Our target was a DUF4926 domain-containing protein from Verrucomicrobiota, possibly just one domain of it. The site combined a largely hydrophobic set of strands with loops rich in acidic residues.

The target sequence: MIEDLACVRLKRSIAPYPIPVGTTGAVVMVYDADPPGYEVEFFDNEGQTIQDPQTRQFTFTLMEEDLEVIP

The starting antibody Fv: VH: QVQLVESGPALVKPTQTLTLTCSFSGFSLSFPLLGISWIRQPPGKALEWLALILGNDVKAYSSSLKTRLTISKDTSKSQVVLTMTNMDPVDTATYYCARSLLLRYLRTLAMKLWGRGTLVTVSS VL: QPVLTQPPSASGTPGQRVTISCSGSSSNIRSNGVSWYQQVPGTAPKLLIYGNDKRASGVPDRFSGSKSATSASLAISGLQSEDEADYYCAALENIVTAILVFGGGTKLTVL

Computed backbone of the complex, before any changes:
Amino acid sequence: MIEDLACVRLKRSIAPYPIPVGTTGAVVMVYDADPPGYEVEFFDNEGQTIQDPQTRQFTFTLMEEDLEVIP
Amino acid sequence: QVQLVESGPALVKPTQTLTLTCSFSGFSLSFPLLGISWIRQPPGKALEWLALILGNDVKAYSSSLKTRLTISKDTSKSQVVLTMTNMDPVDTATYYCARSLLLRYLRTLAMKLWGRGTLVTVSS
Amino acid sequence: QPVLTQPPSASGTPGQRVTISCSGSSSNIRSNGVSWYQQVPGTAPKLLIYGNDKRASGVPDRFSGSKSATSASLAISGLQSEDEADYYCAALENIVTAILVFGGGTKLTVL
């Protein structure tokens, strides 16, 4: 289980999310679900939050298997 | 296990320069928006944030104390160093270092993990 | 005076709901996310809330945060004796410079 405010990296592409594999981010919410879901804020190469141009969302719902924790 | 430990405790005389080292383990500052803050608390008084250094080497300092503060990191030693010049008895406080994450969408600096603090006494 | 203003004290009885306010300005609280910290005397502060209303992991759901204009509020429902502590709000003054400021703190007494 990943804690909130953990630094993470995306392990695989998740359509339709516009987030490349290897992009770094931070967990900003853990959903109390089975299995748990995670809200993640991702950062581009300039350190700016990536916004989905279609949905206009700034955070992305992912599963533990989609994420690598950066220690 | 994630851990942060401040150097000290320290006794310094007025006008001397304080040097504090935060030694951390269980994480690295490889993530650009992850950093270390320093915070102090005089006995019986409020918390006061002092400085931040991020993994991308961006530095921030308290507006009121910036001319007295210098923050640096040594990634090979997993250490962050705070230097504060011209110490005065009013600077007597417990000093903490804290793992800090800058969240741009939430527009927040979040400090989830703290050291236990170190007492710095400024007295002649 | 601290940039962020909190009442110096608050009190309640077990089971009650109490709120702690944090007043700031357009440059800090209106524009930036508010965090709340709990400090039991003799210990380091503990993060409760970040980004106005996000609970840190391990924090009971009876703690909640909110923001309206230049003011923020921490609410504690179902007050318990272990909630007796000092509470601090914090916010960035400016996201670009990453300078953080704390409120003056509120001592909560459980009667």
């Amino acid at each position: 289980m990943i804690e909130d405010l953990a630094c993470v990296r995306l392990k695989r592409s998740i359509a339709p999310y516009p987030i490349p594999v290897g992009t770094t981010g931070a967990v900003v919410m853990v959903y109390d679900a089975d299995p748990p879901g995670y809200e993640v804020e991702f950062f581009d190469n300039e350190g700016q939050t990536i916004q989905d141009p279609q949905t206009r969302q700034f955070t992305f719902t992912l599963m533990e298997e989609d994420l690598e924790v950066i220690p | 296990q994630v851990q942060l430990v401040e150097s000290g405790p320290a006794l310094v005389k007025p006008t001397q320069t304080l040097t504090l080292t935060c030694s951390f383990s269980g994480f690295s500052l490889s993530f650009p928006l992850l950093g270390i803050s320093w915070i102090r608390q005089p006995p019986g008084k409020a918390l006061e944030w002092l400085a931040l250094i991020l993994g991308n080497d961006v530095k921030a300092y308290s507006s009121s104390l910036k001319t007295r503060l210098t923050i640096s990191k040594d990634t090979s030693k997993s250490q962050v160093v705070l230097t504060m010049t011209n110490m005065d008895p009013v600077d007597t406080a417990t000093y903490y270092c804290a793992r800090s994450l800058l969240l741009r969408y939430l527009r927040t600096l979040a400090m989830k993990l703290w050291g236990r603090g170190t007492l710095v006494t400024v007295s002649s | 005076q601290p940039v962020l203003t909190q009442p110096p004290s608050a009190s309640g009885t077990p089971g009650q709901r109490v709120t702690i306010s944090c007043s700031g300005s357009s440059s800090n609280i209106r524009s930036n996310g508010v965090s709340w910290y709990q400090q039991v005397p003799g210990t380091a502060p503990k993060l409760l809330i970040y980004g106005n209303d996000k609970r840190a992991s391990g924090v009971p759901d009876r703690f909640s945060g909110s923001k309206s204009a230049t003011s923020a509020s921490l609410a504690i429902s179902g007050l318990q004796s272990e909630d007796e502590a000092d509470y601090y709000c914090a916010a960035l003054e400016n996201i670009v410079t990453a300078i953080l400021v704390f409120g003056g703190g509120t001592k909560l007494t459980v009667l």

I'll mark heavy-chain residues H: and light-chain residues L:, numbered sequentially along each chain, and leave target residues bare. Every structure and binding outcome here was a computer prediction, and nothing was measured at the bench.

At the start, CDR-H3 reached from E3, D4 and L5 across V28 to E41 and T49. CDR-H1 covered C7, T24, G25 and F43, while the light chain met D4, L5, V28 and M29. Each mutant was built on, and compared with, the best design so far, which I'll call the parent.

## Mutant 1: L:K54D

With L:K54D in place, predicted binding was weaker than the parent's. This CDR-L2 lysine had rested against M29, and the mutant could not be placed reliably on the target. A short, negative aspartate plausibly suited neither the methionine nor so acidic a site.

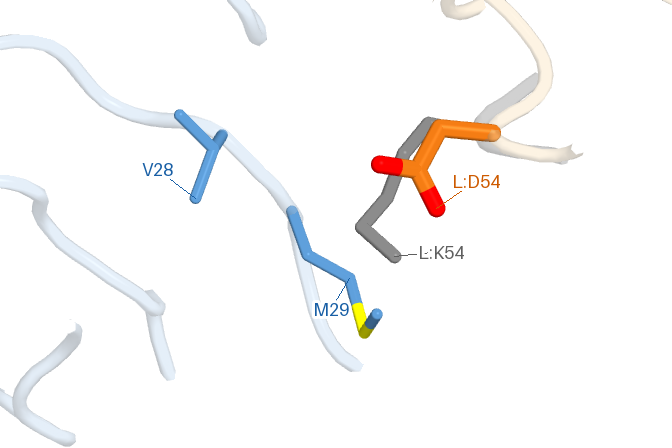
L:K54D is shown near V28 and M29, with the old side chain gray, the new one orange and target residues blue. Each close-up shows one of several predicted models, with close polar atoms joined by dashes; a bond that most other predictions lack is treated as absent in the text.

## Mutant 2: H:R104K

In modelled binding, the H:R104K mutant was essentially unchanged. This CDR-H3 position kept its backbone hydrogen bond to E41 but lost contact with G47 and Q48, while H:R99 gained a hydrogen bond to the L5 backbone. The arginine seemed replaceable, but ties like this left the parent in place.

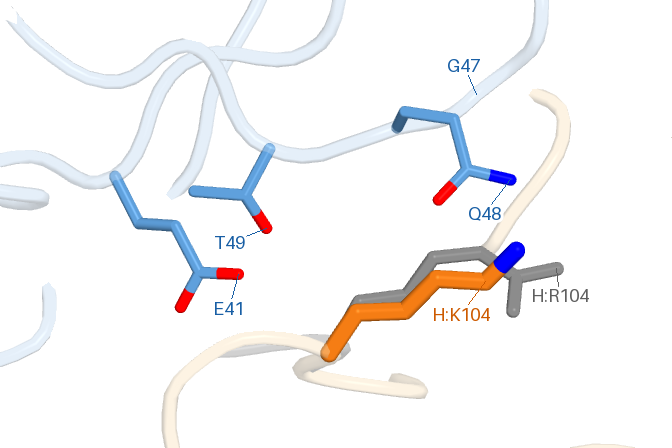
H:R104K is shown with target residues E41, G47, Q48 and T49.

## Mutant 3: H:G26Y

H:G26Y was predicted to preserve affinity. Glycine and tyrosine alike only grazed P71 from CDR-H1, so the added ring apparently found little to hold. Elsewhere, L:K54 slipped off M29.

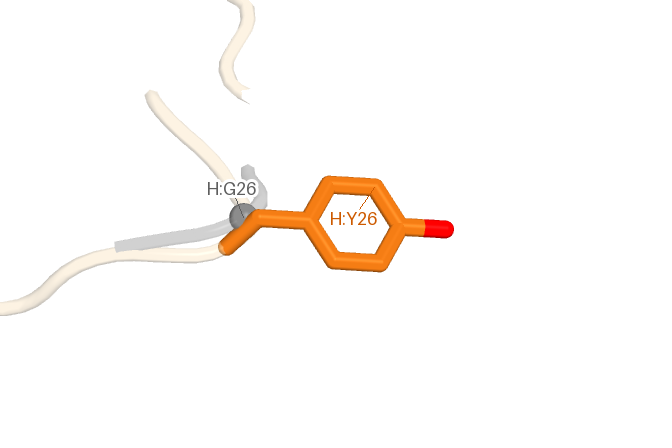
H:G26Y is shown with no target residue close enough to draw.

## Mutant 4: L:Y50W and L:R55H

With L:Y50W and L:R55H, computed binding stayed near the parent's. The framework tryptophan retained tyrosine's contacts with D4 and L5, and lay against V28 instead of hydrogen bonding to its backbone. Position L:55 in CDR-L2 still only skimmed D4, and L:K54 again left M29.

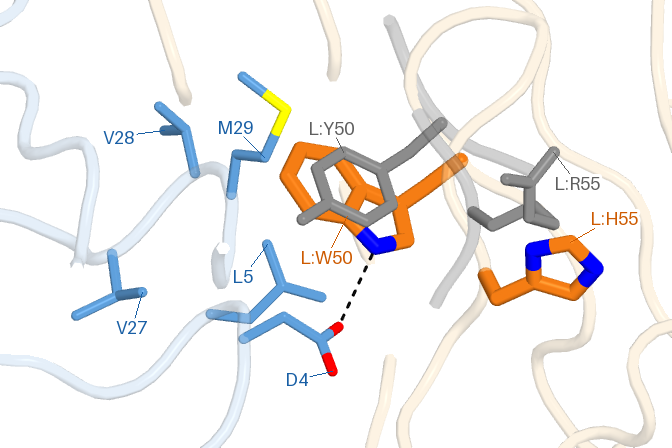
L:Y50W and L:R55H appear with target residues D4, L5, V27, V28 and M29.

## Mutant 5: H:L106R

Predicted binding was impaired in the H:L106R mutant. The CDR-H3 leucine had nestled against V28, and no trustworthy complex emerged with arginine. The likely cost was bringing a charge into a hydrophobic contact.

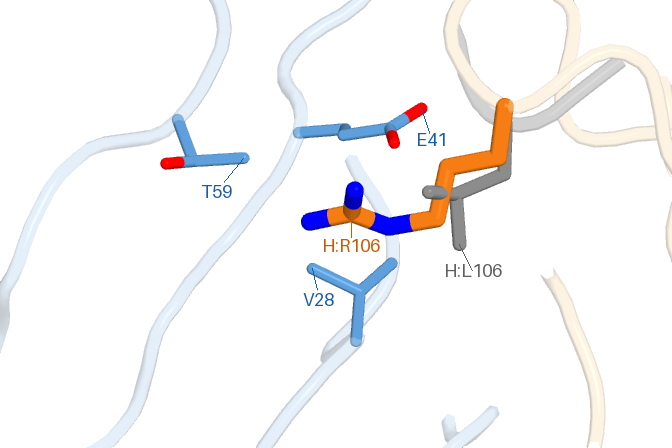
H:L106R appears with target residues V28, E41 and T59.

## Mutant 6: H:L101V

H:L101V was predicted to reduce affinity. This CDR-H3 leucine had leaned on the target's L5. The mutant's placement was uncertain, but valine, a carbon shorter, may have failed to reach that far.

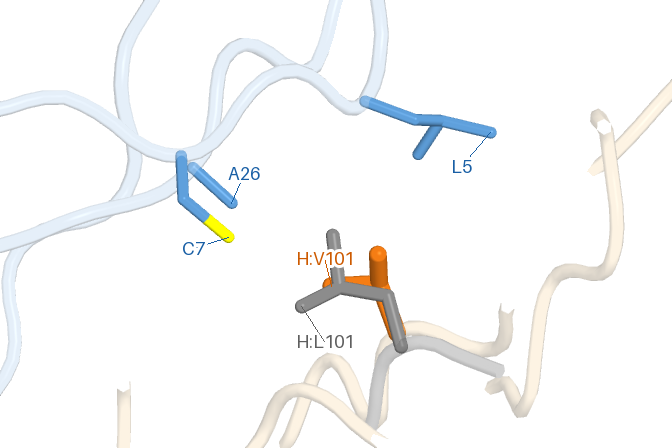
H:L101V is drawn with target residues L5, C7 and A26.

## Mutant 7: H:S28D

With H:S28D, expected binding was about the same as the parent's. A backbone-to-backbone hydrogen bond between CDR-H1 and P71 faded to a glancing touch, suggesting that this link to the target's tail mattered little.

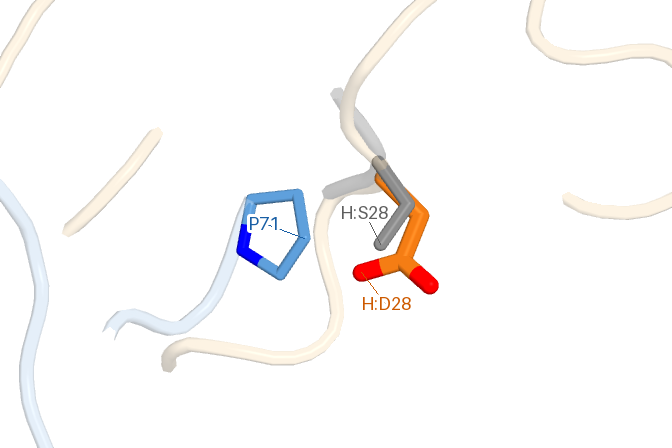
H:S28D is drawn with target residue P71.

## Mutant 8: H:S28V and H:K112T

The mutant carrying H:S28V and H:K112T was impaired in modelled binding, and its arrangement on the target was unresolved. The serine had bonded to P71, while the CDR-H3 lysine had formed salt bridges with E3 and D4, bonded to D4's backbone and touched L5. Losing that positive charge was a plausible cause, though neither mutation was tried alone.

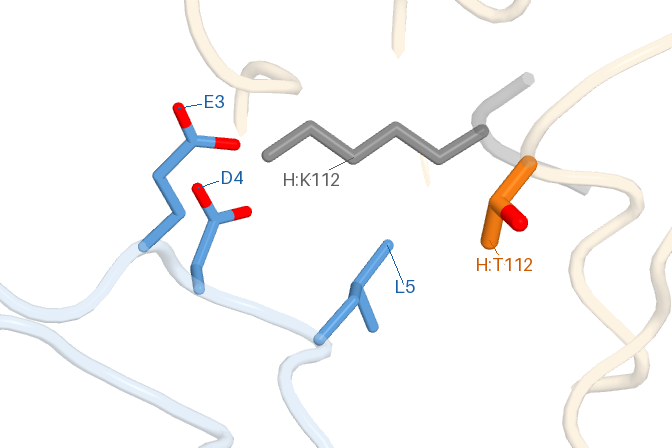
H:K112T is shown with target residues E3, D4 and L5.

## Mutant 9: H:F31Q

H:F31Q was predicted to maintain affinity. The CDR-H1 ring had covered C7, T24, G25 and F43, whereas glutamine kept C7 and T24 and hydrogen bonded to the latter. H:P32 and H:L33 reached G47 as H:Y105 released T49, so gains and losses may have cancelled.

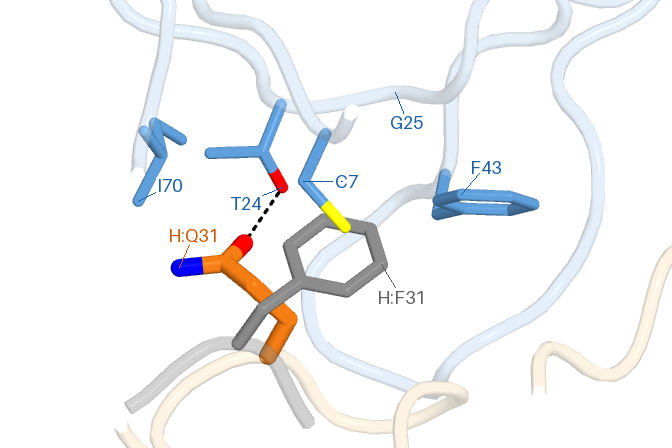
H:F31Q appears with target residues C7, T24, G25, F43 and I70.

## Mutant 10: H:L34E and L:S57R

With H:L34E and L:S57R, computed binding roughly matched the parent's. The CDR-H1 glutamate all but lost leucine's contact with C7. In CDR-L2, arginine traded serine's side-chain hydrogen bond to D4 for a salt bridge with E3.

That gain may have been offset, because H:K112 lost its own bridge to E3 and shifted a hydrogen bond from D4's backbone to L5's. H:S28 also lost its bond to P71.

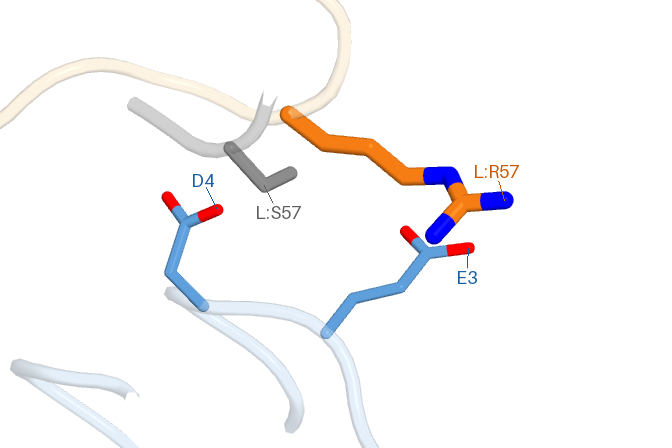
L:S57R appears with target residues E3 and D4.

## Mutant 11: H:L101I

Predicted binding was effectively unchanged for H:L101I. Isoleucine sat against L5 as leucine had. Since isoleucine branches where valine does, valine's problem was probably size rather than branching.

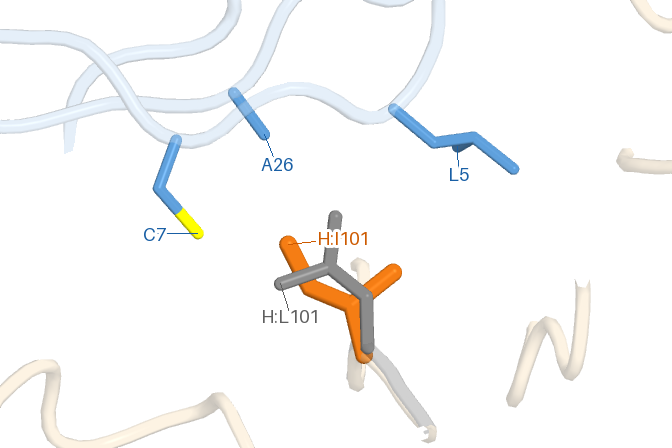
H:L101I is shown with target residues L5, C7 and A26.

## Mutant 12: H:L106W

H:L106W was predicted to lower affinity. Leucine's fit against V28 gave way to a complex too uncertain to interpret. With tryptophan and arginine both faring poorly, limited room looked a better explanation than charge alone.

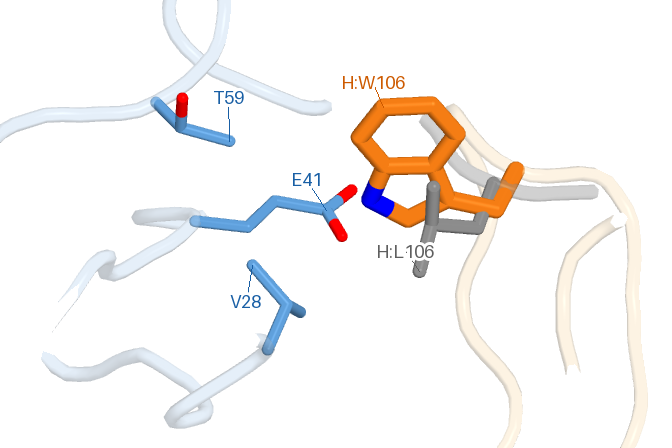
H:L106W is drawn with target residues V28, E41 and T59.

## Mutant 13: H:L101R

With H:L101R, modelled binding was weaker than the parent's. No dependable structure showed what replaced the leucine's contact with L5, but a long, charged side chain presumably fitted badly in that nonpolar spot.

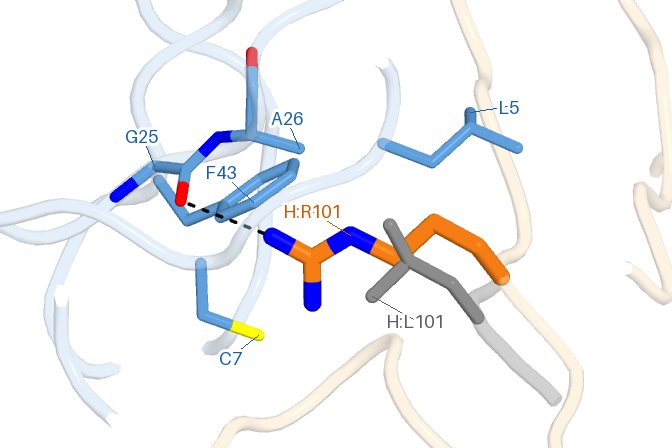
H:L101R appears with target residues L5, C7, G25, A26 and F43.

## Mutant 14: H:R104I

The H:R104I mutant was about unchanged in computed binding. Isoleucine exchanged arginine's G47 and Q48 contacts for packing against F43 and T49, and H:Y105 lost its backbone bond to T49. The backbone bond from H:104 to E41 survived again, perhaps explaining why such different side chains served.

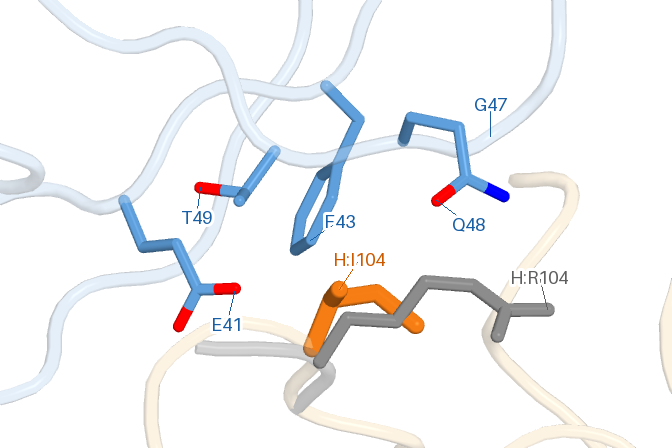
H:R104I is shown with target residues E41, F43, G47, Q48 and T49.

## Mutant 15: H:L34M and L:S57D

Together, H:L34M and L:S57D were predicted to preserve affinity. Methionine took over leucine's contact with C7. Aspartate kept the backbone bond to D4 but lost serine's side-chain bond and brought a negative charge close to E3, while H:S28 lost its bond to P71. The contacts did not explain why this was tolerated.

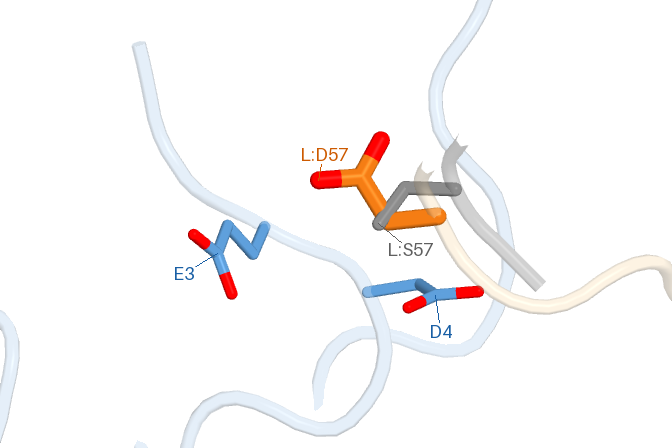
L:S57D is drawn with target residues E3 and D4.

## Mutant 16: L:S57V

With L:S57V, expected binding remained close to the parent's. Valine replaced the side-chain hydrogen bond with packing against D4 and V30, and H:R99 bonded to L5's backbone. Every residue tried at L:57 kept its backbone bond to D4, a likely reason for this position's tolerance.

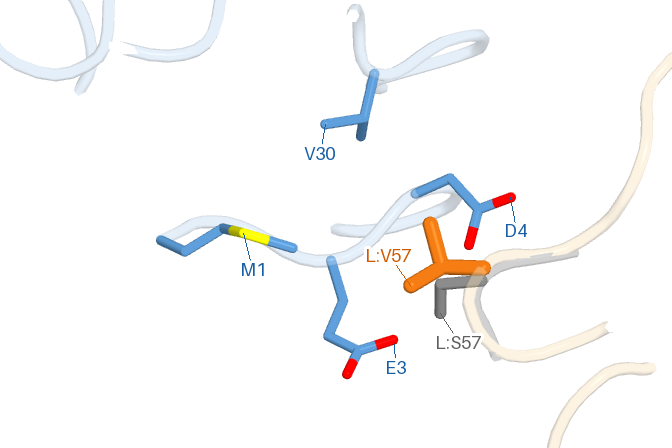
L:S57V appears with target residues M1, E3, D4 and V30.

## Mutant 17: H:L33F

Predicted binding was greatly improved for H:L33F, which became the new parent. Where the CDR-H1 leucine had met only F43, phenylalanine spread over T24, G25 and F43.

Its neighbours adjusted too: H:F31 left C7 and G25 and reached I70, H:P32 settled against E46 and G47, and H:S28 lost its bond to P71. The broad ring probably suited the surface left open by G25, which has no side chain, next to the aromatic F43.

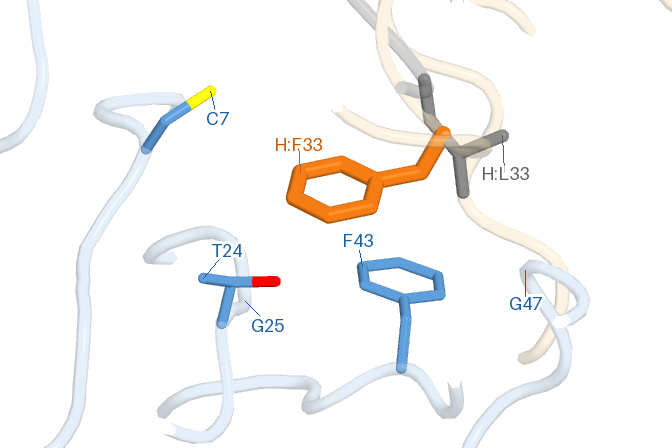
H:L33F is shown with target residues C7, T24, G25, F43 and G47.

## Mutant 18: H:R107G and L:K54R

H:R107G and L:K54R were predicted to enhance affinity over the new parent, and both were kept. In that parent, L:K54 had merely brushed V28. Arginine hydrogen bonded to V28's backbone, lay along M29 and formed a salt bridge with E39. Elsewhere, H:F31 regained C7 and L:S57 lost a contact with E3.

Position H:107 made no lasting target contact before or after, though glycine could have altered the flexibility of CDR-H3. The new arginine's contacts offered a plausible explanation, but the credit belonged to the pair.

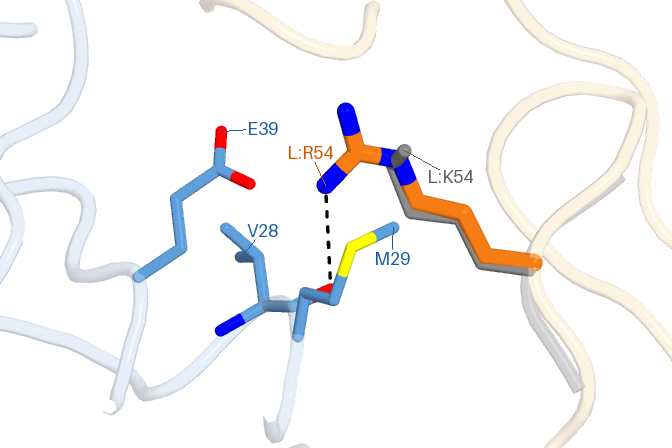
L:K54R is drawn with target residues V28, M29 and E39.

## What the predictions favored

The best design carried H:L33F, H:R107G and L:K54R. Its interface was modelled with confidence, and it was predicted to bind far better than the starting Fv.

Its sequence: VH: QVQLVESGPALVKPTQTLTLTCSFSGFSLSFPFLGISWIRQPPGKALEWLALILGNDVKAYSSSLKTRLTISKDTSKSQVVLTMTNMDPVDTATYYCARSLLLRYLGTLAMKLWGRGTLVTVSS VL: QPVLTQPPSASGTPGQRVTISCSGSSSNIRSNGVSWYQQVPGTAPKLLIYGNDRRASGVPDRFSGSKSATSASLAISGLQSEDEADYYCAALENIVTAILVFGGGTKLTVL

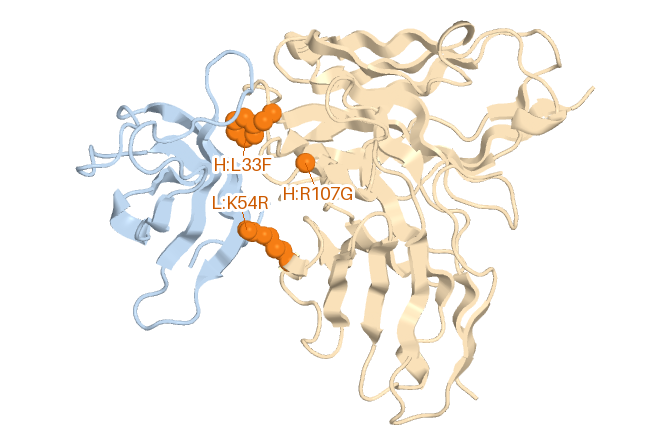
The whole final complex is shown with the target pale blue, the binder pale orange and side chains that differ from the start as orange spheres.

So what did this target want from a binder? The predictions favored an aromatic ring at H:33 over T24, G25 and F43, supported by H:F31 and H:P32. In CDR-H3 they favored medium-sized aliphatic residues: leucine or isoleucine at H:101 against L5, and leucine at H:106 against V28. The backbone at H:104 and H:105 held E41, while H:L103, H:Y105 and H:A110 supplied packing that was never probed by mutating them.

Positive side chains appeared to suit the target's acids, with H:K112 facing E3 and D4 and L:R54 facing E39, although that evidence came largely from paired mutations. Either tyrosine or tryptophan served at L:50, and H:26, H:31, H:34, H:104 and L:57 accepted the changes tried without gain.

The predictions argued against an acid at L:54, a shorter or positively charged side chain at H:101, and anything as bulky as arginine or tryptophan at H:106.